Client: Which surface of the target does this nanobody cover? The target is a DUF302 domain-containing protein from Cytophagales, possibly just one domain of it.

Target sequence: MPYYSRKLTLPFQDVLEKVTKNLQQQGFGTITIIDVKDTFKQKLSIDFRNYKILSACNPQFAYKAISLESHLGIMMQCNVVVQEHENGEVEVTAVNPLESLDKGIRTTLLNDLALEVDNRLRTALDNLHRLKPEPHTEALPV

Starting nanobody: QVQLVESGGGLVQAEGSLRLSCLVSGDDFDESVLGWYRQAPGKQREFVARIYVNDKTKYADSVRGRFTISKDNSKKTLYLQMGSLQPEDTAVYYCRLTSDGDYWGQGTQVTVSS

A model of the two together, with the target as the first chain:
Amino acid sequence: MPYYSRKLTLPFQDVLEKVTKNLQQQGFGTITIIDVKDTFKQKLSIDFRNYKILSACNPQFAYKAISLESHLGIMMQCNVVVQEHENGEVEVTAVNPLESLDKGIRTTLLNDLALEVDNRLRTALDNLHRLKPEPHTEALPV
Amino acid sequence: QVQLVESGGGLVQAEGSLRLSCLVSGDDFDESVLGWYRQAPGKQREFVARIYVNDKTKYADSVRGRFTISKDNSKKTLYLQMGSLQPEDTAVYYCRLTSDGDYWGQGTQVTVSS
């Protein structure tokens, strides 16, 4: 599955706040957060690194997709991971689930929607560099 | 190529103080997260302190309030001011620079006598 990733040299909480704001500015107005560190502590009694999953949804895009195909609600949440690595780097990783759709069932409208979601996710992550210039290149061809 | 050289280690009495330095040569000091780690005999290397590009800091619980991390961008030098030293602080101390690469110094020995 193709994904988009950025690594930053800023504190975890600062990156989390900026990612959340950038996603909102790009139209992902519904964001649910899962705190994996707290979950592992509470459920497994395991100490874990800072790791949060943001489930980001654009409601207008969700309405259009579900109206075209009623089951596509399963594909309308973009997961964005923010994690602090042991070395202090903070990594932000995003995936557009619409890119996984079987090309045989993708309509022109679903293709246009997938491209727009992808552009907005990439813009949200690309704008993280405005906190501090970051010589970061990621290329993960899939 | 980035190289890191620690200095300032040595033997010190309990409750004493010591300042470690880490001189960084090469690129990226200003754009990196910098940190100190330590390894006591027979133990795993552990995190001590970290300073981010925006000068915010993080400390291990065992050293909070006693150690202070700082940096001087003009000298490309990372510091660790260690106060109220205890025998449990005895270890080899390593500096670390992380950006696109992940670099370690060779370490400097700190020994705290009781």

Consultant: Mostly loops: the target's Thr9, Leu10 and Pro11, with helical Asp14 nearby, and an acidic stretch from Glu84 to Glu89 that turns between two strands. The nanobody's CDR1 and CDR2 binding loops reach both patches, while CDR3 meets the acidic turn. Numbering is sequential along each chain, not an antibody scheme. All structures and effects on binding here are computed, not measured.

Client: What happens with Y52D in CDR2 and R96E in CDR3?

Consultant: This variant scores far below the start, which remains the reference, our best design so far. The binder's Tyr52 lies against target Leu10 and Pro11 and hydrogen-bonds to Glu84, while its Arg96 forms a salt bridge with target Glu86. The variant has no reliable placement. Both new carboxylates could repel those glutamates, but their effects can't be separated.

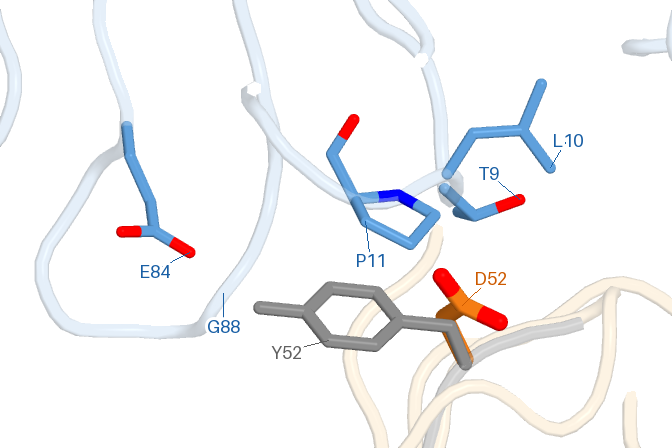
Y52D overlaid on the earlier pose, with the old side chain gray, the new one orange and target residues, including Leu10, Pro11 and Glu84, blue. Here and below, any dashes link polar atoms that lie close in one sampled model; a bond that most other predictions lack is treated as absent in the text.

Client: How about V33A in CDR1 with S99A in CDR3?

Consultant: The pair ranks lower than the reference. Binder Val33 rests on target Thr9 and Gly88, whereas Ser99 only grazes target Glu89. The variant's position is uncertain. Alanine may leave a gap at 33, though neither swap is tested alone.

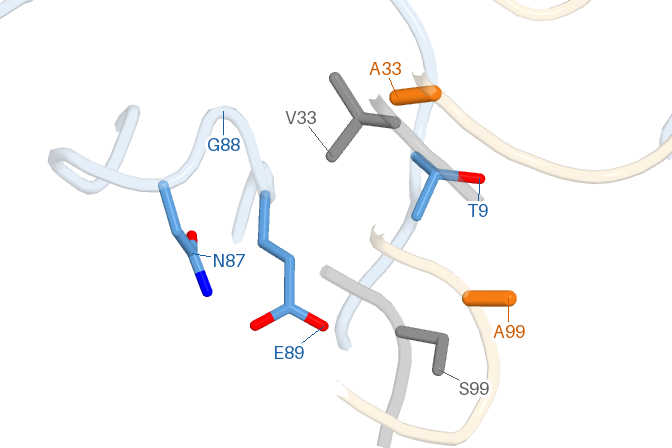
V33A and S99A near target Thr9, Gly88 and Glu89.

Client: And Y52R?

Consultant: Predicted affinity falls sharply, and no dependable pose emerges. Arginine might seem a good partner for target Glu84, but its flexible, charged chain probably can't replace a flat ring against Leu10 and Pro11.

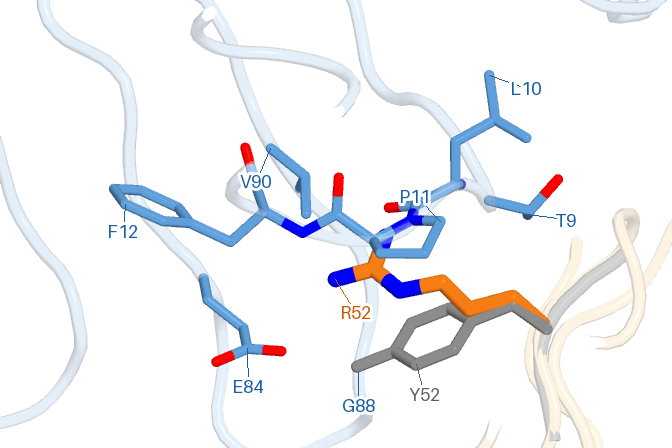
Y52R overlaid on the earlier pose, near target Leu10, Pro11 and Glu84.

Client: What does V33L do?

Consultant: It is predicted to improve binding and becomes the reference. Leu33 keeps the contacts with target Thr9 and Gly88 and also reaches Glu89, so the longer hydrophobic chain seems to fill this space better. That apparently outweighs two losses: binder Glu31's backbone hydrogen bond to target Thr9, and binder Thr98's contact with target Asn87.

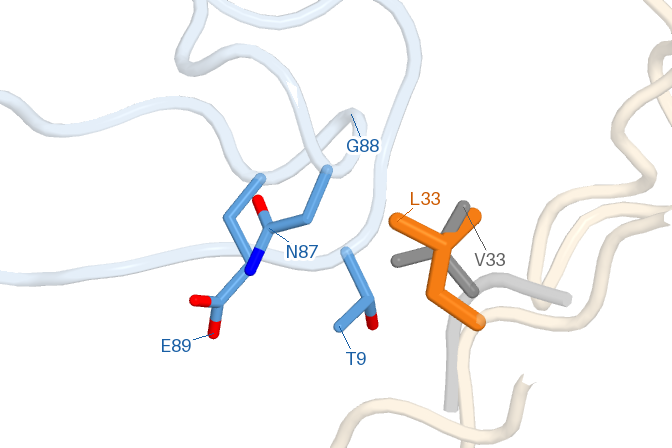
V33L beside target Thr9, Gly88 and Glu89.

Client: And L33P, at the same position?

Consultant: That ranks far lower, so leucine stays. With no trustworthy pose, I can only infer why: proline is too short to reproduce leucine's packing, and its ring restricts the backbone, which may distort CDR1.

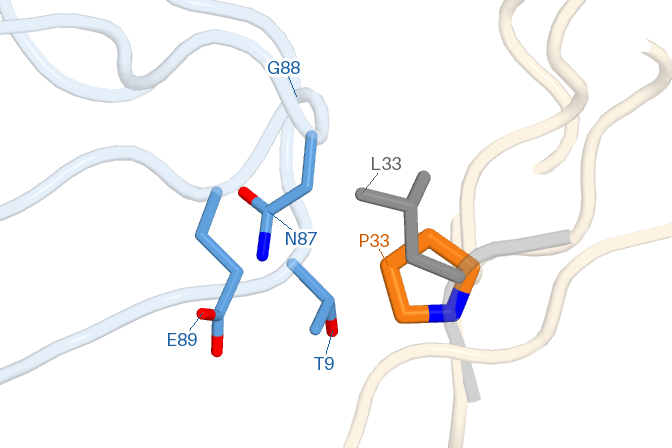
L33P overlaid on the earlier pose, near target Thr9, Gly88 and Glu89.

Client: What about T98V in CDR3?

Consultant: Predicted affinity rises, and the swap joins Leu33 in the reference. Thr98 touches target Glu89, while Val98 touches Asn87 as well. Trading a hydroxyl for a methyl preserves the branched shape and may lower the cost of shedding water. Elsewhere, binder Asp102 gains a hydrogen bond to target Asn87, and binder Leu33 loses touch with Glu89.

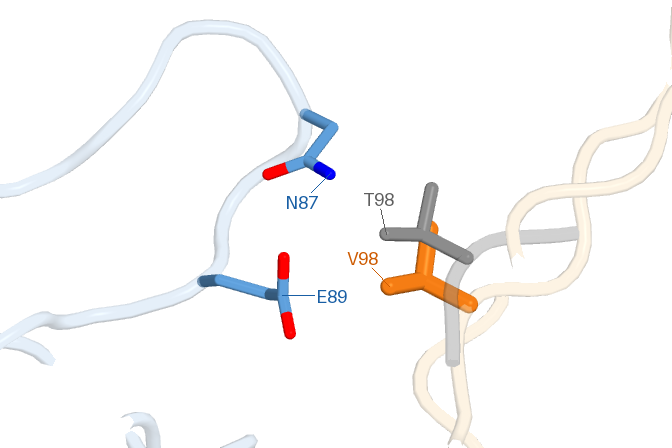
T98V beside target Asn87 and Glu89.

Client: How do Y52I and V53Q fare together in CDR2?

Consultant: They score far below the reference, and the variant can't be placed with confidence. Val53 only brushes target Thr9 in the reference, whereas Tyr52 covers target Leu10 and Pro11 and bonds to Glu84. Losing the ring is a plausible cause, but this pair doesn't isolate it.

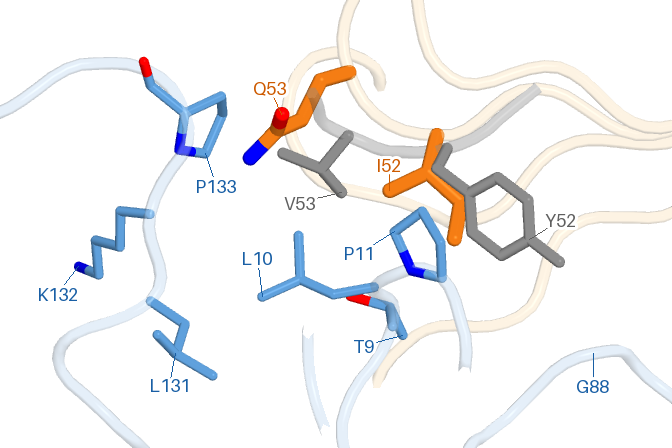
Y52I and V53Q overlaid on the earlier pose, near target Thr9, Leu10 and Pro11.

Client: What comes of N54R, further along CDR2?

Consultant: It is predicted to impair binding. Asn54 sits against target Leu10 and Pro11 and hydrogen-bonds to Asp14, but Arg54 holds no lasting contact. Although its charge complements Asp14, arginine is probably too long for a spot that fits a short amide.

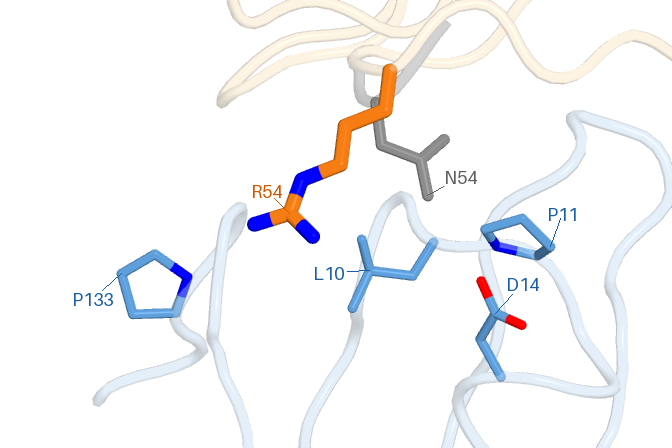
N54R near target Leu10, Pro11 and Asp14.

Client: And Y52N?

Consultant: The variant ranks far lower and has no well-defined pose. Asparagine can make hydrogen bonds, but it presumably lacks both the reach to target Glu84 and the broad face that tyrosine lays on Leu10 and Pro11.

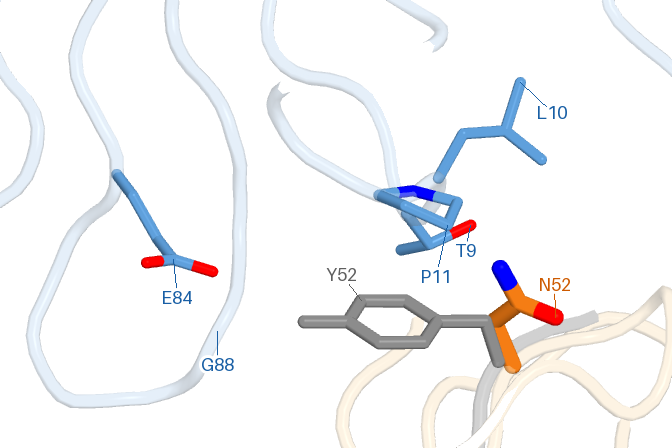
Y52N overlaid on the earlier pose, near target Leu10, Pro11 and Glu84.

Client: What does Y52I do by itself?

Consultant: Predicted affinity falls steeply, again without a reliable pose. This swap is therefore damaging even without V53Q. Hydrophobicity alone seems insufficient against target Leu10 and Pro11, since a branched chain offers a very different surface from a ring.

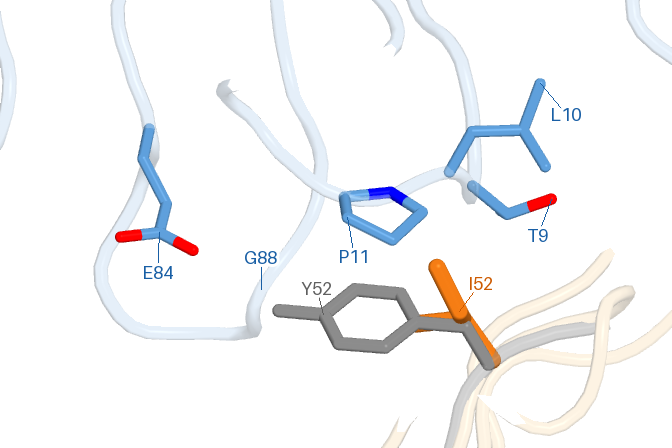
Y52I overlaid on the earlier pose, near target Leu10, Pro11 and Glu84.

Client: How does L33N compare?

Consultant: It scores far below the reference. Leu33 nestles against target Thr9 and Gly88, while the variant's contacts can't be trusted. Asparagine is roughly leucine's shape but polar, which suggests that this position needs nonpolar surface as well as size.

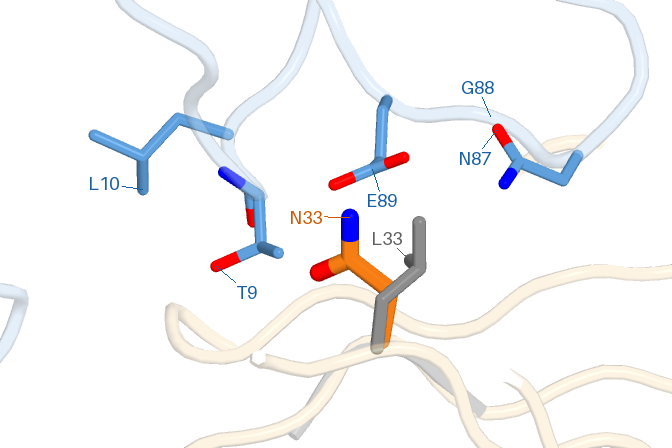
L33N overlaid on the earlier pose, near target Thr9 and Gly88.

Client: And Y52V?

Consultant: It is predicted to impair binding severely, leaving no convincing placement. Valine is smaller still than isoleucine and probably leaves target Leu10 and Pro11 poorly covered, with nothing to offer Glu84.

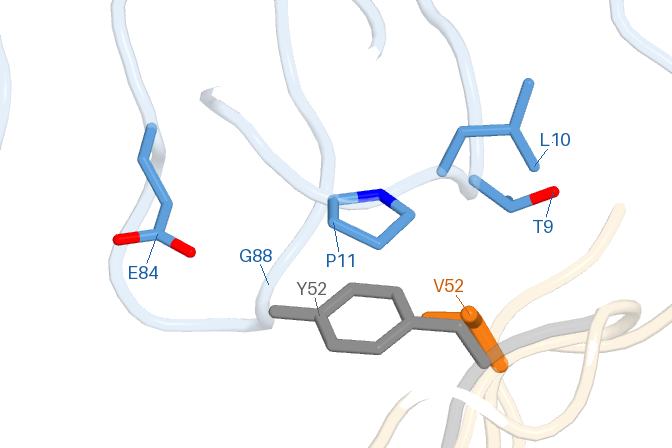
Y52V overlaid on the earlier pose, near target Leu10, Pro11 and Glu84.

Client: What about V53A in CDR2 with D100R in CDR3?

Consultant: This variant ranks higher, and both swaps enter the reference. Where Val53 skims target Thr9, Ala53 packs against it and restores a backbone-to-backbone hydrogen bond present at the start. Binder Glu31 also regains its backbone bond to Thr9. A smaller side chain may let the chains draw closer. Position 100 makes no steady contact before or after, though arginine could suit the acidic surface from a distance, so neither swap gets sole credit.

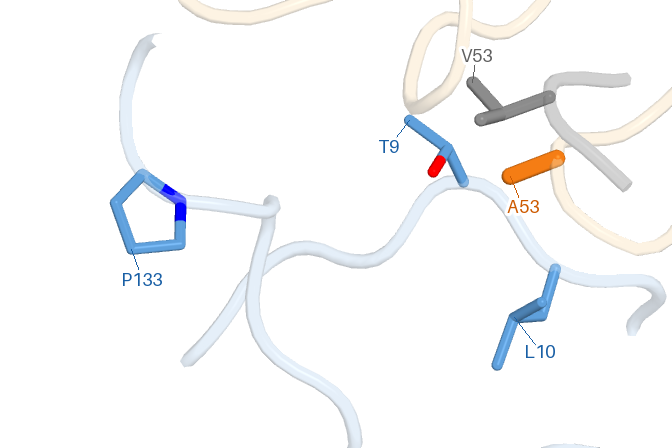
V53A near target Thr9, Leu10 and Pro133.

Client: What does Y52F change?

Consultant: It scores about level with the reference, which keeps tyrosine. Phe52 retains the packing on target Leu10 and Pro11 and adds Thr9. In this reference Tyr52 already lacks its hydrogen bond to target Glu84, so the aromatic ring appears to matter and the hydroxyl looks dispensable.

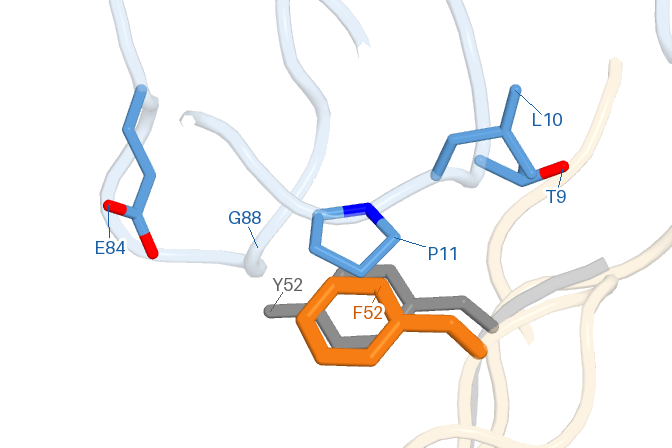
Y52F near target Thr9, Leu10, Pro11 and Glu84.

Client: And N54D?

Consultant: Predicted affinity falls. Asn54 touches target Leu10 and hydrogen-bonds to Asp14. Asp54 fits against Leu10 and Pro11, but puts a negative charge beside Asp14. The shape hardly changes, so exchanging a hydrogen-bond donor for a repelling charge is the likely cost.

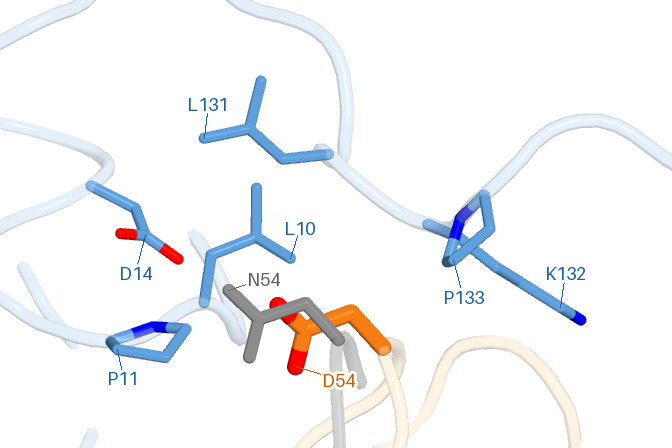
N54D near target Leu10, Pro11 and Asp14.

Client: How about S32L in CDR1 with N54F?

Consultant: Together they rank far lower. Ser32's faint contact with target Thr9 disappears with leucine, and Phe54 meets target Pro133 instead of Leu10 and Asp14. Binder Ala53 loses its backbone bond to Thr9, although framework Tyr37 gains a hydrogen bond to the backbone of target Glu86. The added bulk may shift the binder, with either swap contributing.

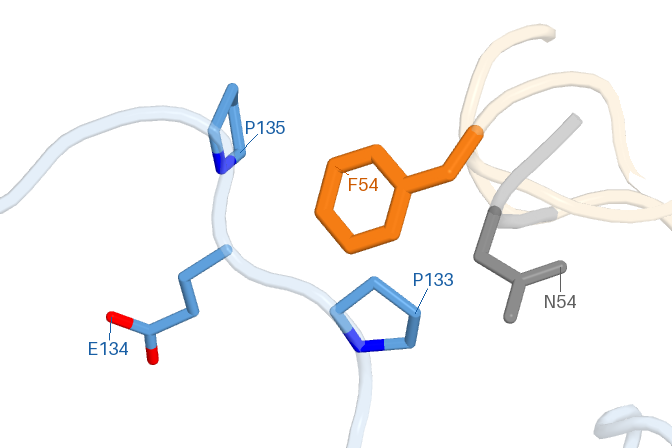
N54F with the old binder overlaid on the new pose, near target Pro133, Glu134 and Pro135.

Client: What happens with K56L in CDR2 and R96K?

Consultant: They are predicted to impair binding greatly. Leu56 keeps lysine's contact with target Pro11 but loses the salt bridge to Asp14. Lys96, though still positive, loses arginine's bridge to target Glu86 and scarcely reaches Asn87. Binder Asn54 picks up a contact with Pro11. The lost bridges probably explain the drop, in unknown shares.

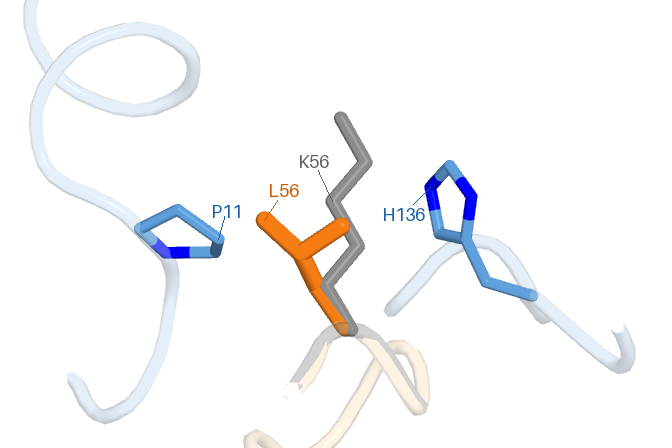
K56L with the old binder overlaid on the new pose, near target Pro11 and His136.

Client: And L33I with S99A?

Consultant: Predicted affinity is essentially unchanged, so the reference stands. Ile33 keeps leucine's contacts with target Thr9 and Gly88 and adds Glu89. Ala99 stays marginal, grazing target Thr9 as well as Glu89. Both seem tolerated, which hints that V33A is the costly half of the earlier pair with S99A.

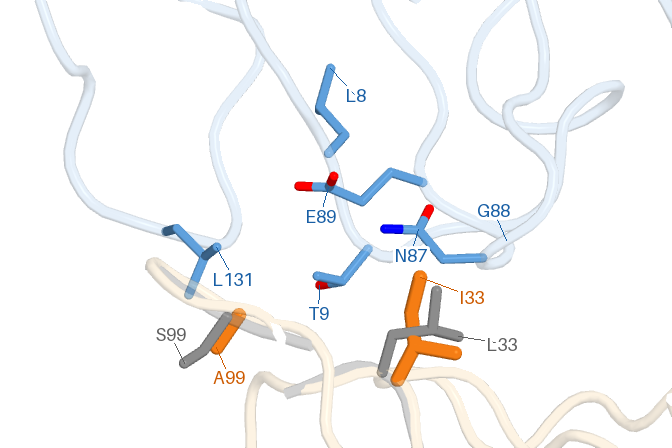
L33I and S99A near target Thr9, Gly88 and Glu89.

Client: Which design comes out best overall?

Consultant: The one carrying V33L, V53A, T98V and D100R. It ranks far higher than the start, though its predicted interface is only moderately confident.

Its sequence: QVQLVESGGGLVQAEGSLRLSCLVSGDDFDESLLGWYRQAPGKQREFVARIYANDKTKYADSVRGRFTISKDNSKKTLYLQMGSLQPEDTAVYYCRLVSRGDYWGQGTQVTVSS

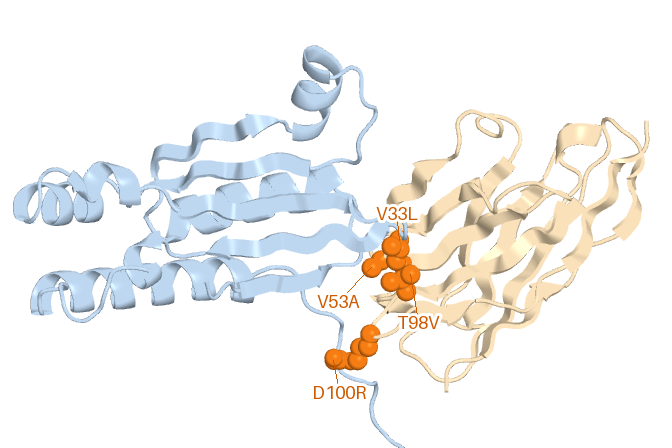
The whole final complex, with the target pale blue, the binder pale orange and side chains that differ from the start as orange spheres.

Client: So what does this target want from a binder?

Consultant: The predictions favor close packing flanked by matched polar contacts. They call for an aromatic ring, tyrosine or phenylalanine, at binder position 52 over target Leu10 and Pro11. They prefer leucine, or probably isoleucine, at 33 against target Thr9 and Gly88, and valine over threonine at 98 against target Asn87 and Glu89. A small Ala53, favored together with Arg100, goes with backbone hydrogen bonding to target Thr9.

Around that core, they favor keeping binder Asn54 and Lys56 on target Asp14, and binder Arg96 on target Glu86, although positions 56 and 96 change only in paired swaps. They argue against nonaromatic residues at 52, proline or a polar amide at 33, bulk at 54, and negative charges facing the target's carboxylates.